# Editing an antibody Fv against a GFA family protein

The target was a GFA family protein from Pseudoroseicyclus tamaricis.

Target sequence: MGEAPALEGRCICGGAGWWLAERPQDATTCNCTFCRRFGVMMAYAEDGPGGTITGETRLYLWGPRAIALHLCPTCGSYLGWTEVARGGPRRFAANLRLALDPDSVADIPVQPFEGLVSFEDLPKRGQCLADLWA

Starting Fv, numbered sequentially along each chain: VH: EVQLVESGGGLVQPGGSLRLSCAASGFTLSEYVIHWVRQAPGKGLEWVASIFLGMSYRSYADSVKGRFTISADTSKNTAYLQMNSLRAEDTAVYYCARFYEDEDFGESKGAFEYWGQGTLVTVSS VL: DIQMTQSPSSLSASVGDRVTITCRASQSVEYGELAWYQQKPGKAPKLLIYSDDKLQSGVPSRFSGSRSGTDFTLTISSLQPEDFATYYCQQEGDDVTWTFGQGTKVELK

Structure prediction before any mutation:
């Protein structure tokens, strides 16, 4: 017990972060309005057992208010989101761009997602996170 | 001026299908959450479905899951409700509505600021 | 789903009366707030109050909303002839659903 998380993330100023209990198999990229404007690469887990967002964050309930977006109040970094729905396990998303050690996530495969029209997974293109950083 | 105009209502037999349209003007539909809310004759209001293209979001009330599909065509600035396997209890005036967006920071409020005038769907044999 | 129990189902009142309508949520409300609507026959609902107590633009100041725990109240401080209508509360998506109360019909006494 008390084992170290598989991954950790931190905002620019260090005031907020996240951790993941397991290394994600994929990183989702999405062309929906929010994801496109923020350039996010998301991993998902059950909030609590799978990890969580840490530190002080400002919540922003955008769109359908189904998720709460977590922003660092100091530096503006986007940490990820937490699910609003209740009555069961809640999910959260971690923004993998904030990984503390970028080499730890660099080879995670990208799973593209069409988020504007069809709302479905797109075929993988053989890219990993490092292919999209530069 | 923001407007929502529903169309496509009518008389249909049980088990039939109908497609409702919600034409939006005065705003870009893909930037807001659009809802369908219905009201059976002499009864209260019931939320039916929601769509938000900004997050690839669609949701449905339990009473219509698996039978209704919400969609949108951004080139026509129009949302749709495809209703299949219609039942007598689906008889209602169907409104489309849009969320209130707080002018401070652009956060959504879960209230319906704008409503269309509604379109009547009657399911009767 | 969070159920909204609205009371009374109807009331009779005179012009100038203070009118109070209540809604109770079936569960505690964490993220969501509450909206109130007015509806006249043959018309779509009109938003009066959002976020528990915030007055929609163009709505007269005689309308107000308040909250105590899971109990929510719409008050009309001095009823006017145009206020005879049906009123609905609606919880603002605390469980990612948007459930309405059953409605309260306000009639001329």
């Amino acid at each position: 017990m008390g084992e170290a998380p598989a991954l950790e993330g931190r905002c620019i100023c260090g005031g907020a972060g996240w951790w993941l209990a397991e290394r994600p198999q994929d990183a989702t990229t999405c062309n929906c309005t929010f994801c496109r404007r923020f350039g996010v690469m998301m991993a998902y887990a059950e909030d609590g057992p799978g990890g969580t967002i840490t530190g002080e964050t400002r919540l922003y309930l955008w769109g359908p208010r189904a998720i709460a977006l977590h922003l660092c109040p100091t530096c503006g970094s986007y940490l990820g989101w937490t699910e609003v729905a209740r009555g069961g396990p809640r999910r959260f998303a971690a923004n993998l761009r904030l990984a503390l050690d970028p080499d730890s996530v660099a080879d995670i495969p990208v799973q593209p997602f069409e988020g504007l029209v069809s709302f479905e997974d797109l075929p993988k293109r053989g890219q990993c996170l490092a292919d999209l950083w530069a | 001026e923001v407007q929502l105009v529903e169309s496509g209502g009518g008389l249909v037999q049980p088990g039939g299908s109908l497609r409702l349209s919600c034409a939006a003007s005065g705003f870009t539909l893909s930037e807001y959450v659009i809802h369908w809310v219905r009201q059976a004759p002499g009864k209260g209001l019931e939320w039916v479905a929601s769509i938000f293209l900004g997050m690839s979001y669609r949701s449905y009330a339990d009473s219509v899951k698996g039978r209704f599909t919400i969609s949108a065509d951004t080139s026509k600035n129009t949302a749709y409700l495809q209703m299949n396997s219609l039942r007598a209890e689906d008889t209602a005036v169907y409104y489309c509505a849009r969320f209130y967006e707080d002018e401070d920071f652009g956060e959504s409020k879960g209230a319906f600021e704008y409503w269309g005038q509604g379109t009547l769907v009657t399911v009767s044999s | 789903d969070i159920q909204m129990t609205q009371s009374p189902s109807s009331l009779s009142a005179s012009v100038g009366d203070r009118v109070t309508i209540t809604c109770r949520a079936s569960q505690s409300v964490e993220y969501g707030e509450l909206a109130w609507y007015q509806q006249k026959p043959g018309k779509a609902p009109k938003l009066l109050i959002y976020s528990d107590d915030k007055l929609q633009s163009g709505v007269p100041s005689r309308f107000s909303g308040s909250r105590s725990g899971t109990d929510f109240t719409l008050t009309i401080s001095s009823l006017q002839p145009e206020d005879f209508a049906t009123y609905y509360c609606q919880q603002e998506g605390d469980d990612v659903t948007w459930t309405f109360g059953q409605g309260t019909k306000v009639e001329l006494k």

All structures and binding effects reported here were predicted, not measured.

## Design 1

Changing F to Y at heavy position 105 gave a predicted binder about as good as the starting design, which was kept. Both residues hydrogen-bonded to target Y60 through their backbone, so the added hydroxyl probably mattered little. Heavy E107 gained a hydrogen bond to the target L61 backbone without evident benefit.

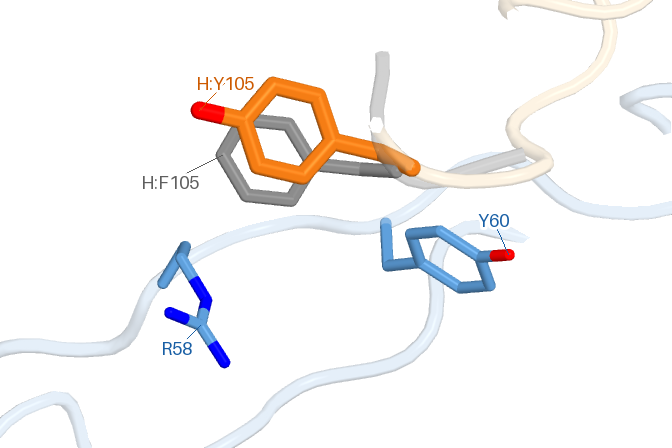
F to Y at heavy position 105, with the old side chain gray, the new one orange, and target R58 and Y60 blue. Throughout, dashed lines are the polar contacts of just the one model drawn; the discussion ignores those that don't recur across predictions.

## Design 2

Against the best design so far, V to Y at heavy position 33 lost on predicted binding. Valine had packed against target G63 and P64. The variant could not be placed reliably, but a tyrosine ring may have been too bulky so close to that loop.

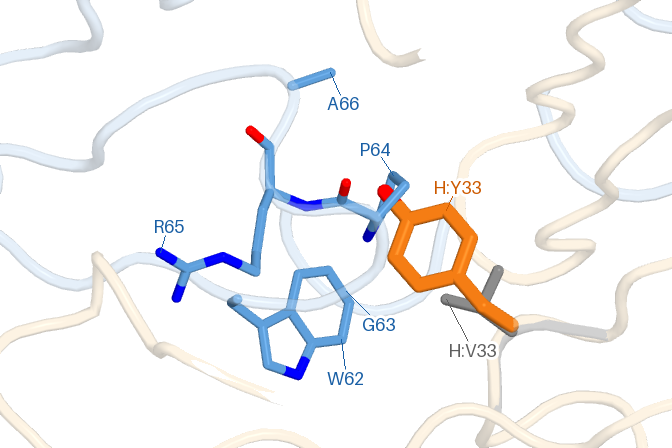
V to Y at heavy position 33, overlaid on the earlier pose beside target W62 through A66.

## Design 3

With F to N at heavy position 52, L to I at heavy 53 and D to H at light 94, the computed binding outlook was negative. Heavy F52 had covered target W62, G63 and P64, heavy L53 had met target L116, and light D94 had formed a salt bridge with target R86. Losing the aromatic surface was a plausible cost, though the new pose was uncertain and no edit was isolated.

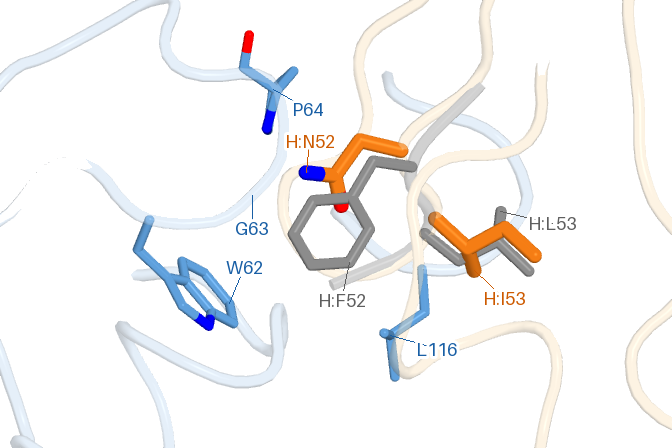
F to N at heavy position 52 and L to I at 53, overlaid on the earlier pose near target W62, G63, P64 and L116.

## Design 4

The edit F to D at heavy position 99 was predicted to weaken the interaction. Phenylalanine had rested against target P64, and no dependable pose emerged for aspartate. A short, charged side chain probably replaced that nonpolar contact poorly in this background.

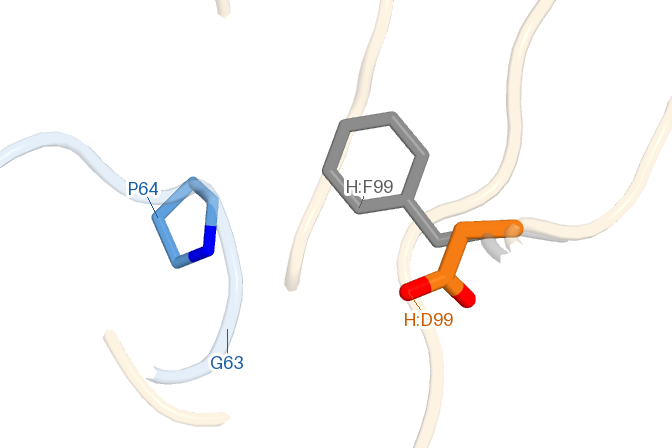
F to D at heavy position 99, with target G63 and P64.

## Design 5

After S to T at heavy position 108, the binder was expected to hold on about as tightly as before, so serine stayed. Threonine preserved the hydrogen bonds and packing with target G63 and R65. It also added a backbone hydrogen bond with target L61 and contact with W62, gains that did not explain the tie.

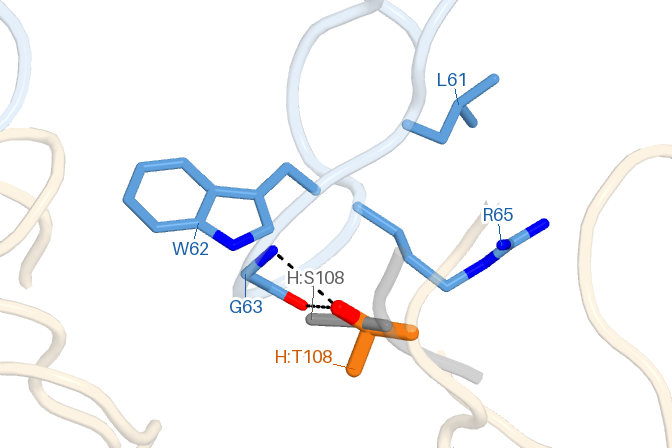
S to T at heavy position 108, with target L61, W62, G63 and R65.

## Design 6

Combining Y to G at heavy position 57, E to D at heavy 107 and D to S at light 94 gave a worse predicted binder. Heavy Y57 had lain against target P64 and A66, heavy E107 against target Y60, and light D94 had paired with target R86. Shortening all three may have removed too much contact, although the variant's placement was unresolved.

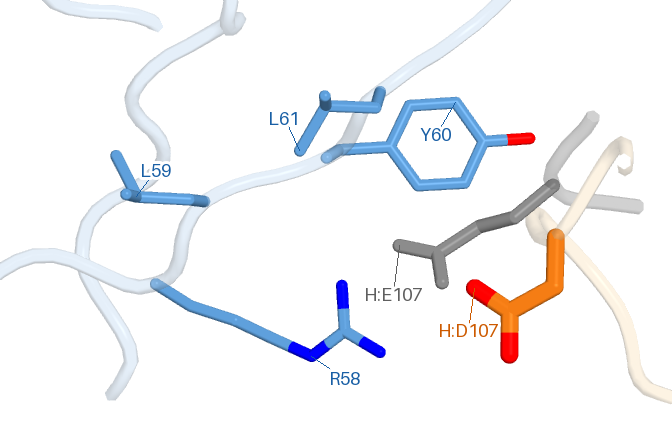
E to D at heavy position 107, overlaid on the earlier pose beside target R58 through L61.

## Design 7

Against the best design so far, S to R at heavy position 56 with F to M at heavy 99 lost on modelled binding. Serine had fitted against target G115 and F119, hydrogen-bonding to the G115 backbone, while phenylalanine had met target P64. Without a reliable pose, crowding by arginine and loss of the ring both remained possible causes.

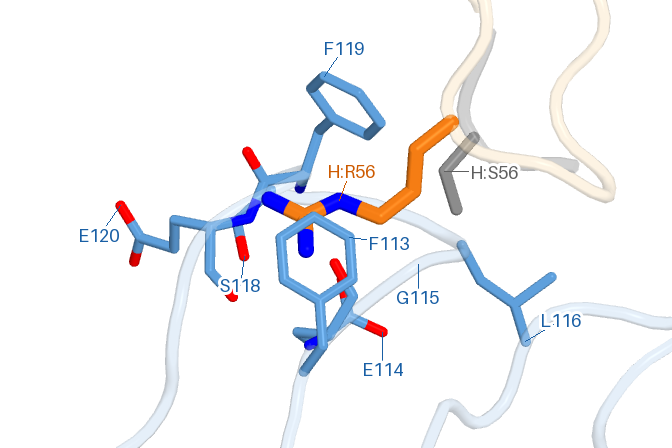
S to R at heavy position 56, overlaid on the earlier pose near target F113, G115 and F119.

## Design 8

For S to L at heavy position 56, the predicted binding outlook was negative. Leucine could not supply serine's side-chain hydrogen bond to target G115 and needed more room beside target F119. Its pose was uncertain, but together with the arginine result it suggested a cramped site.

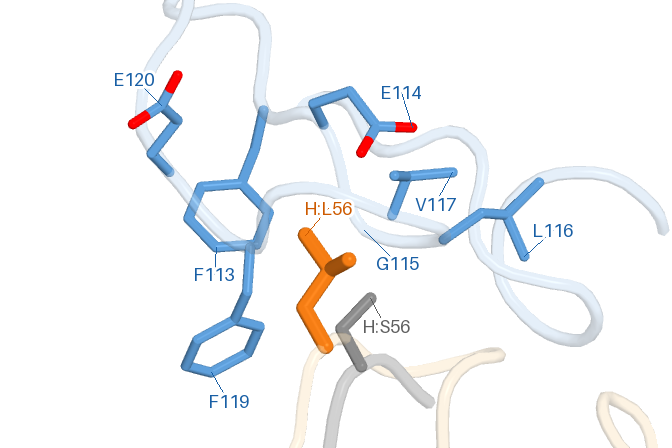
S to L at heavy position 56, overlaid on the earlier pose near target G115, L116 and F119.

## Design 9

Together, E to Y at heavy position 107 and S to Y at heavy 108 weakened the computed interaction. The original pair had followed the target loop along Y60, G63 and R65. Two rigid rings may have fitted poorly there, though no trustworthy pose showed how.

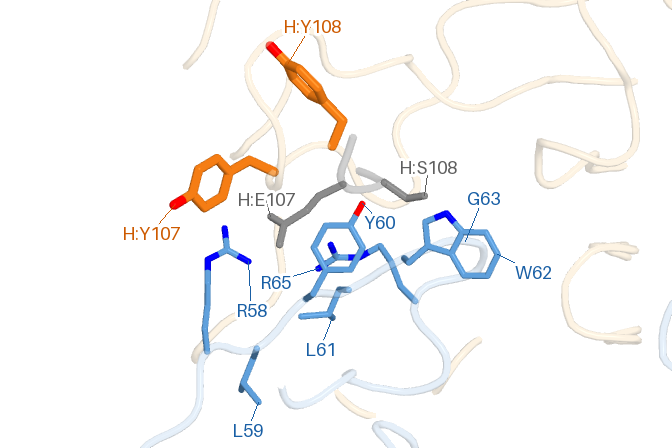
E to Y at heavy position 107 and S to Y at 108, overlaid on the earlier pose near target Y60, G63 and R65.

## Design 10

After W to Y at light position 98, the binder was predicted to hold on more tightly, and this became the best design so far. Either ring only grazed target P64. Light V96 gained contact with target P64 and left A85, while light S28 lost its hydrogen bond and light D94 its salt bridge to target R86. The smaller ring may have let the loop resettle, but the contacts did not clearly explain the gain.

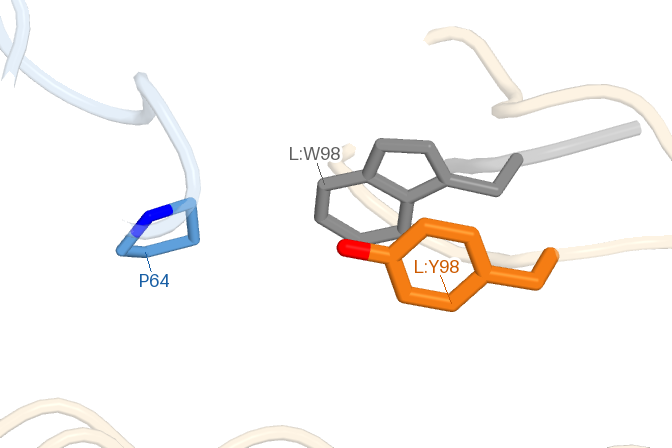
W to Y at light position 98, with target P64.

## Design 11

Changing V to G at light position 96 gave a better predicted binder, and the edit was carried forward. Valine had packed against target P64 and A66, whereas glycine only brushed A66. Heavy S56 and Y57 gained contacts with target C32 and I67, respectively. Removing the side chain perhaps improved the overall seating, even though heavy V33 left target P64 and heavy K109 approached the like-charged target R65.

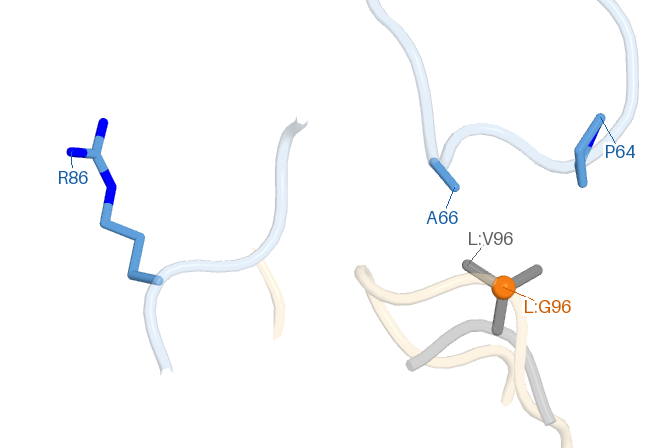
V to G at light position 96, with target P64, A66 and R86.

## Design 12

Against the best design so far, E to Y at heavy position 101, F to Y at heavy 105 and S to Q at heavy 108 won on predicted binding. All were kept. Heavy 101 had no steady target contact before or after, and heavy Y105 only skimmed target Y60.

Heavy Q108 traded packing against target G63 for hydrogen bonds to the W62 backbone, plausibly helped by its longer polar side chain. The backbones of heavy S30 and G106 also gained bonds to target T33 and Y60, while light Y31 lost one to target R65. No single edit could be credited.

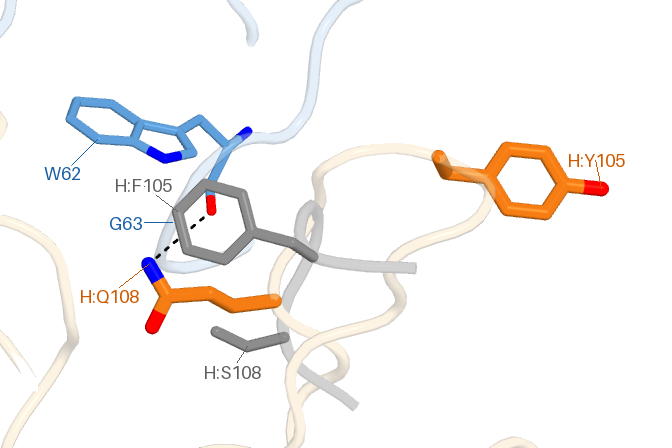
S to Q at heavy position 108 and F to Y at 105, with target W62 and G63.

## Design 13

With Y to F at heavy position 105, E to I at light 92 and Y to R at light 98, the computed binding outlook was strongly negative. Both tyrosines had made only marginal contact, but light E92 had packed against target R65 and hydrogen-bonded to its backbone. Removing that acid and adding a positive charge might have disfavored target R65, though no reliable pose confirmed it.

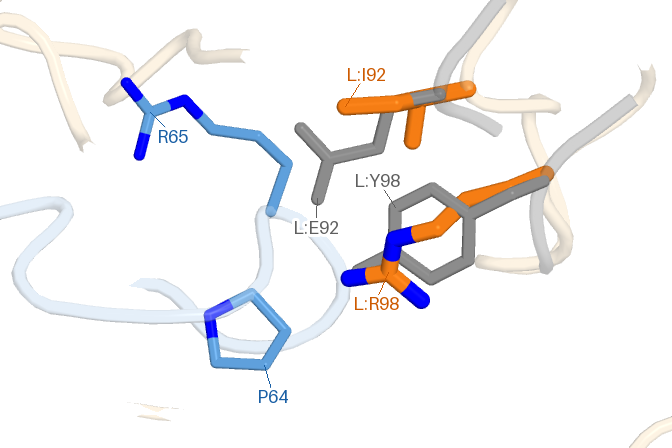
E to I at light position 92 and Y to R at 98, overlaid on the earlier pose beside target P64 and R65.

## Design 14

Together, Y to V at heavy position 57, E to Y at light 92 and G to W at light 96 greatly weakened the predicted interaction. The edits removed a ring lying against target P64, A66 and I67, replaced the acid at target R65, and added bulk where glycine had helped. Any of these could have contributed, and the variant's pose was unresolved.

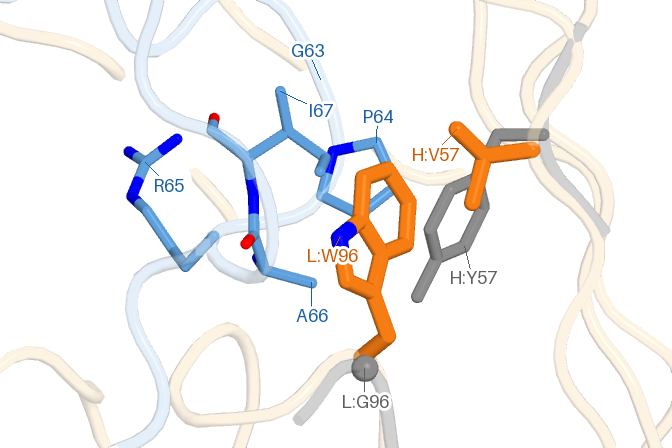
Y to V at heavy position 57 and G to W at light 96, overlaid on the earlier pose beside target G63 through I67.

## Design 15

After S to A at heavy position 56 and F to D at heavy 99, the binder was expected to hold on more tightly, and both edits were kept. Alanine still fitted against target C32 and G115 without serine's hydrogen bond, suggesting that small size mattered more than the hydroxyl. Heavy D99 made no steady contact.

Unlike in design 4, heavy F99 had been only grazing target P64, so replacing it may have cost less. Heavy Q108 gained packing against target G63, but contacts with target T33, R37 and Y60 were lost, leaving the gain largely unexplained.

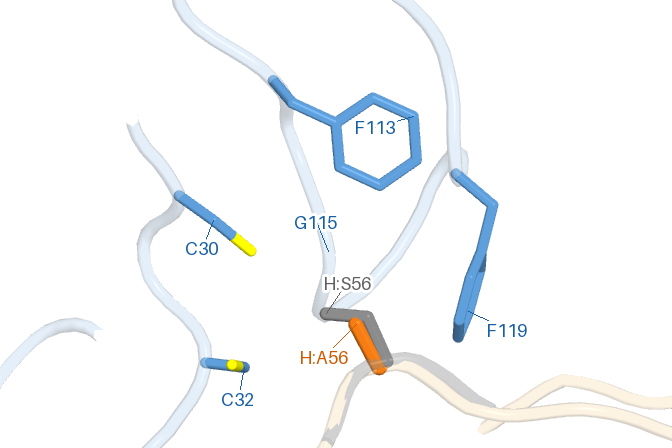
S to A at heavy position 56, with target C30, C32, F113, G115 and F119.

## Design 16

Combining Y to F at heavy position 101, G to E at light 32 and Y to P at light 98 gave a far worse predicted binder. Heavy 101 still brushed target W62, while light 32 and 98 lost their slight contacts with target R65 and P64. Target R65 gained a salt bridge with light E33 but lost its bridge with heavy E107, its packing with light Y31 and its hydrogen bond with light E92. That rearrangement was a likely cost.

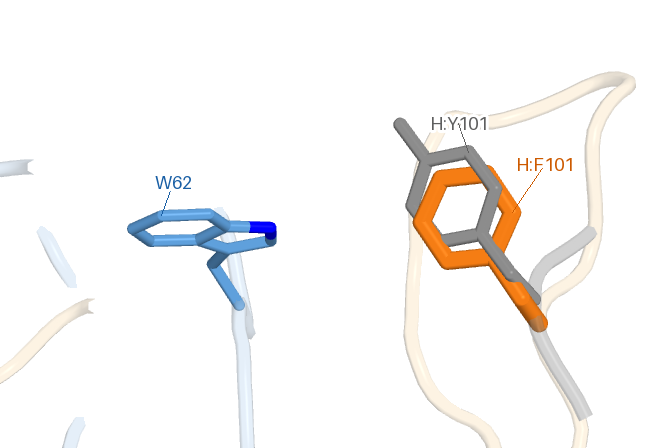
Y to F at heavy position 101, with target W62.

## Design 17

Against the best design so far, G to W at heavy position 106 roughly tied on predicted binding and was not kept. Both residues hydrogen-bonded to target Y60 through their backbone, so the large ring apparently added little.

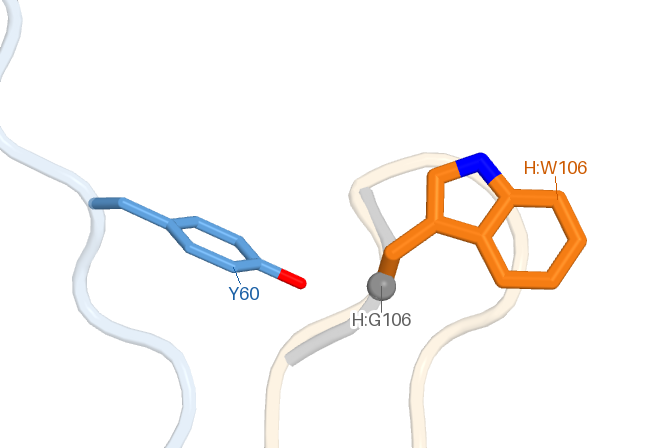
G to W at heavy position 106, with target Y60.

## The final design and what the predictions favored

Design 15 was best overall, with a confidently modelled interface and far better predicted binding than the start. It carried heavy A56, D99, Y101, Y105 and Q108, and light G96 and Y98.

Final sequence: VH: EVQLVESGGGLVQPGGSLRLSCAASGFTLSEYVIHWVRQAPGKGLEWVASIFLGMAYRSYADSVKGRFTISADTSKNTAYLQMNSLRAEDTAVYYCARDYYDEDYGEQKGAFEYWGQGTLVTVSS VL: DIQMTQSPSSLSASVGDRVTITCRASQSVEYGELAWYQQKPGKAPKLLIYSDDKLQSGVPSRFSGSRSGTDFTLTISSLQPEDFATYYCQQEGDDGTYTFGQGTKVELK

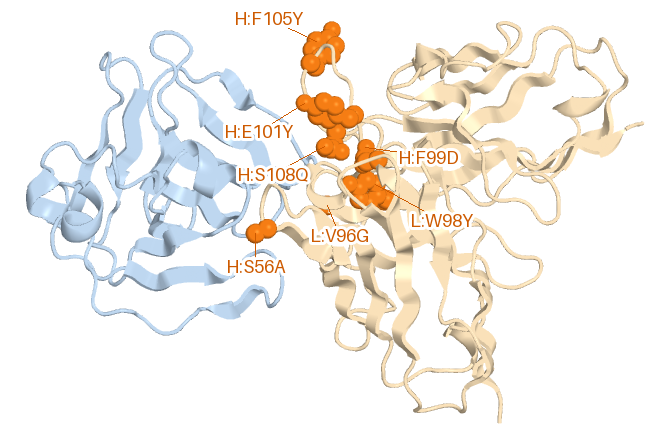
The final complex, with the target pale blue, the binder pale orange and side chains that differ from the start as orange spheres.

The predictions favored aromatic and nonpolar side chains over target W62, P64 and I67, supplied by heavy F52, M55 and Y57. They also favored polar partners along that loop: heavy Q108 bonding to the target backbone, and acidic heavy E107 and light E92 around target R65, with light Y31 packed alongside. Support for these roles came from contacts and combined edits.

Single edits argued for compact residues at heavy 33 and 56, glycine at light 96, and tyrosine over tryptophan at light 98. Heavy 105 and 106 tolerated the single swaps tried, while aspartate at heavy 99 appeared to depend on its background. The predictions disfavored bulk at heavy 33 or 56, paired tyrosines at heavy 107 and 108, and combinations that removed the rings at heavy 52 or 57 or disturbed the partners of target R65.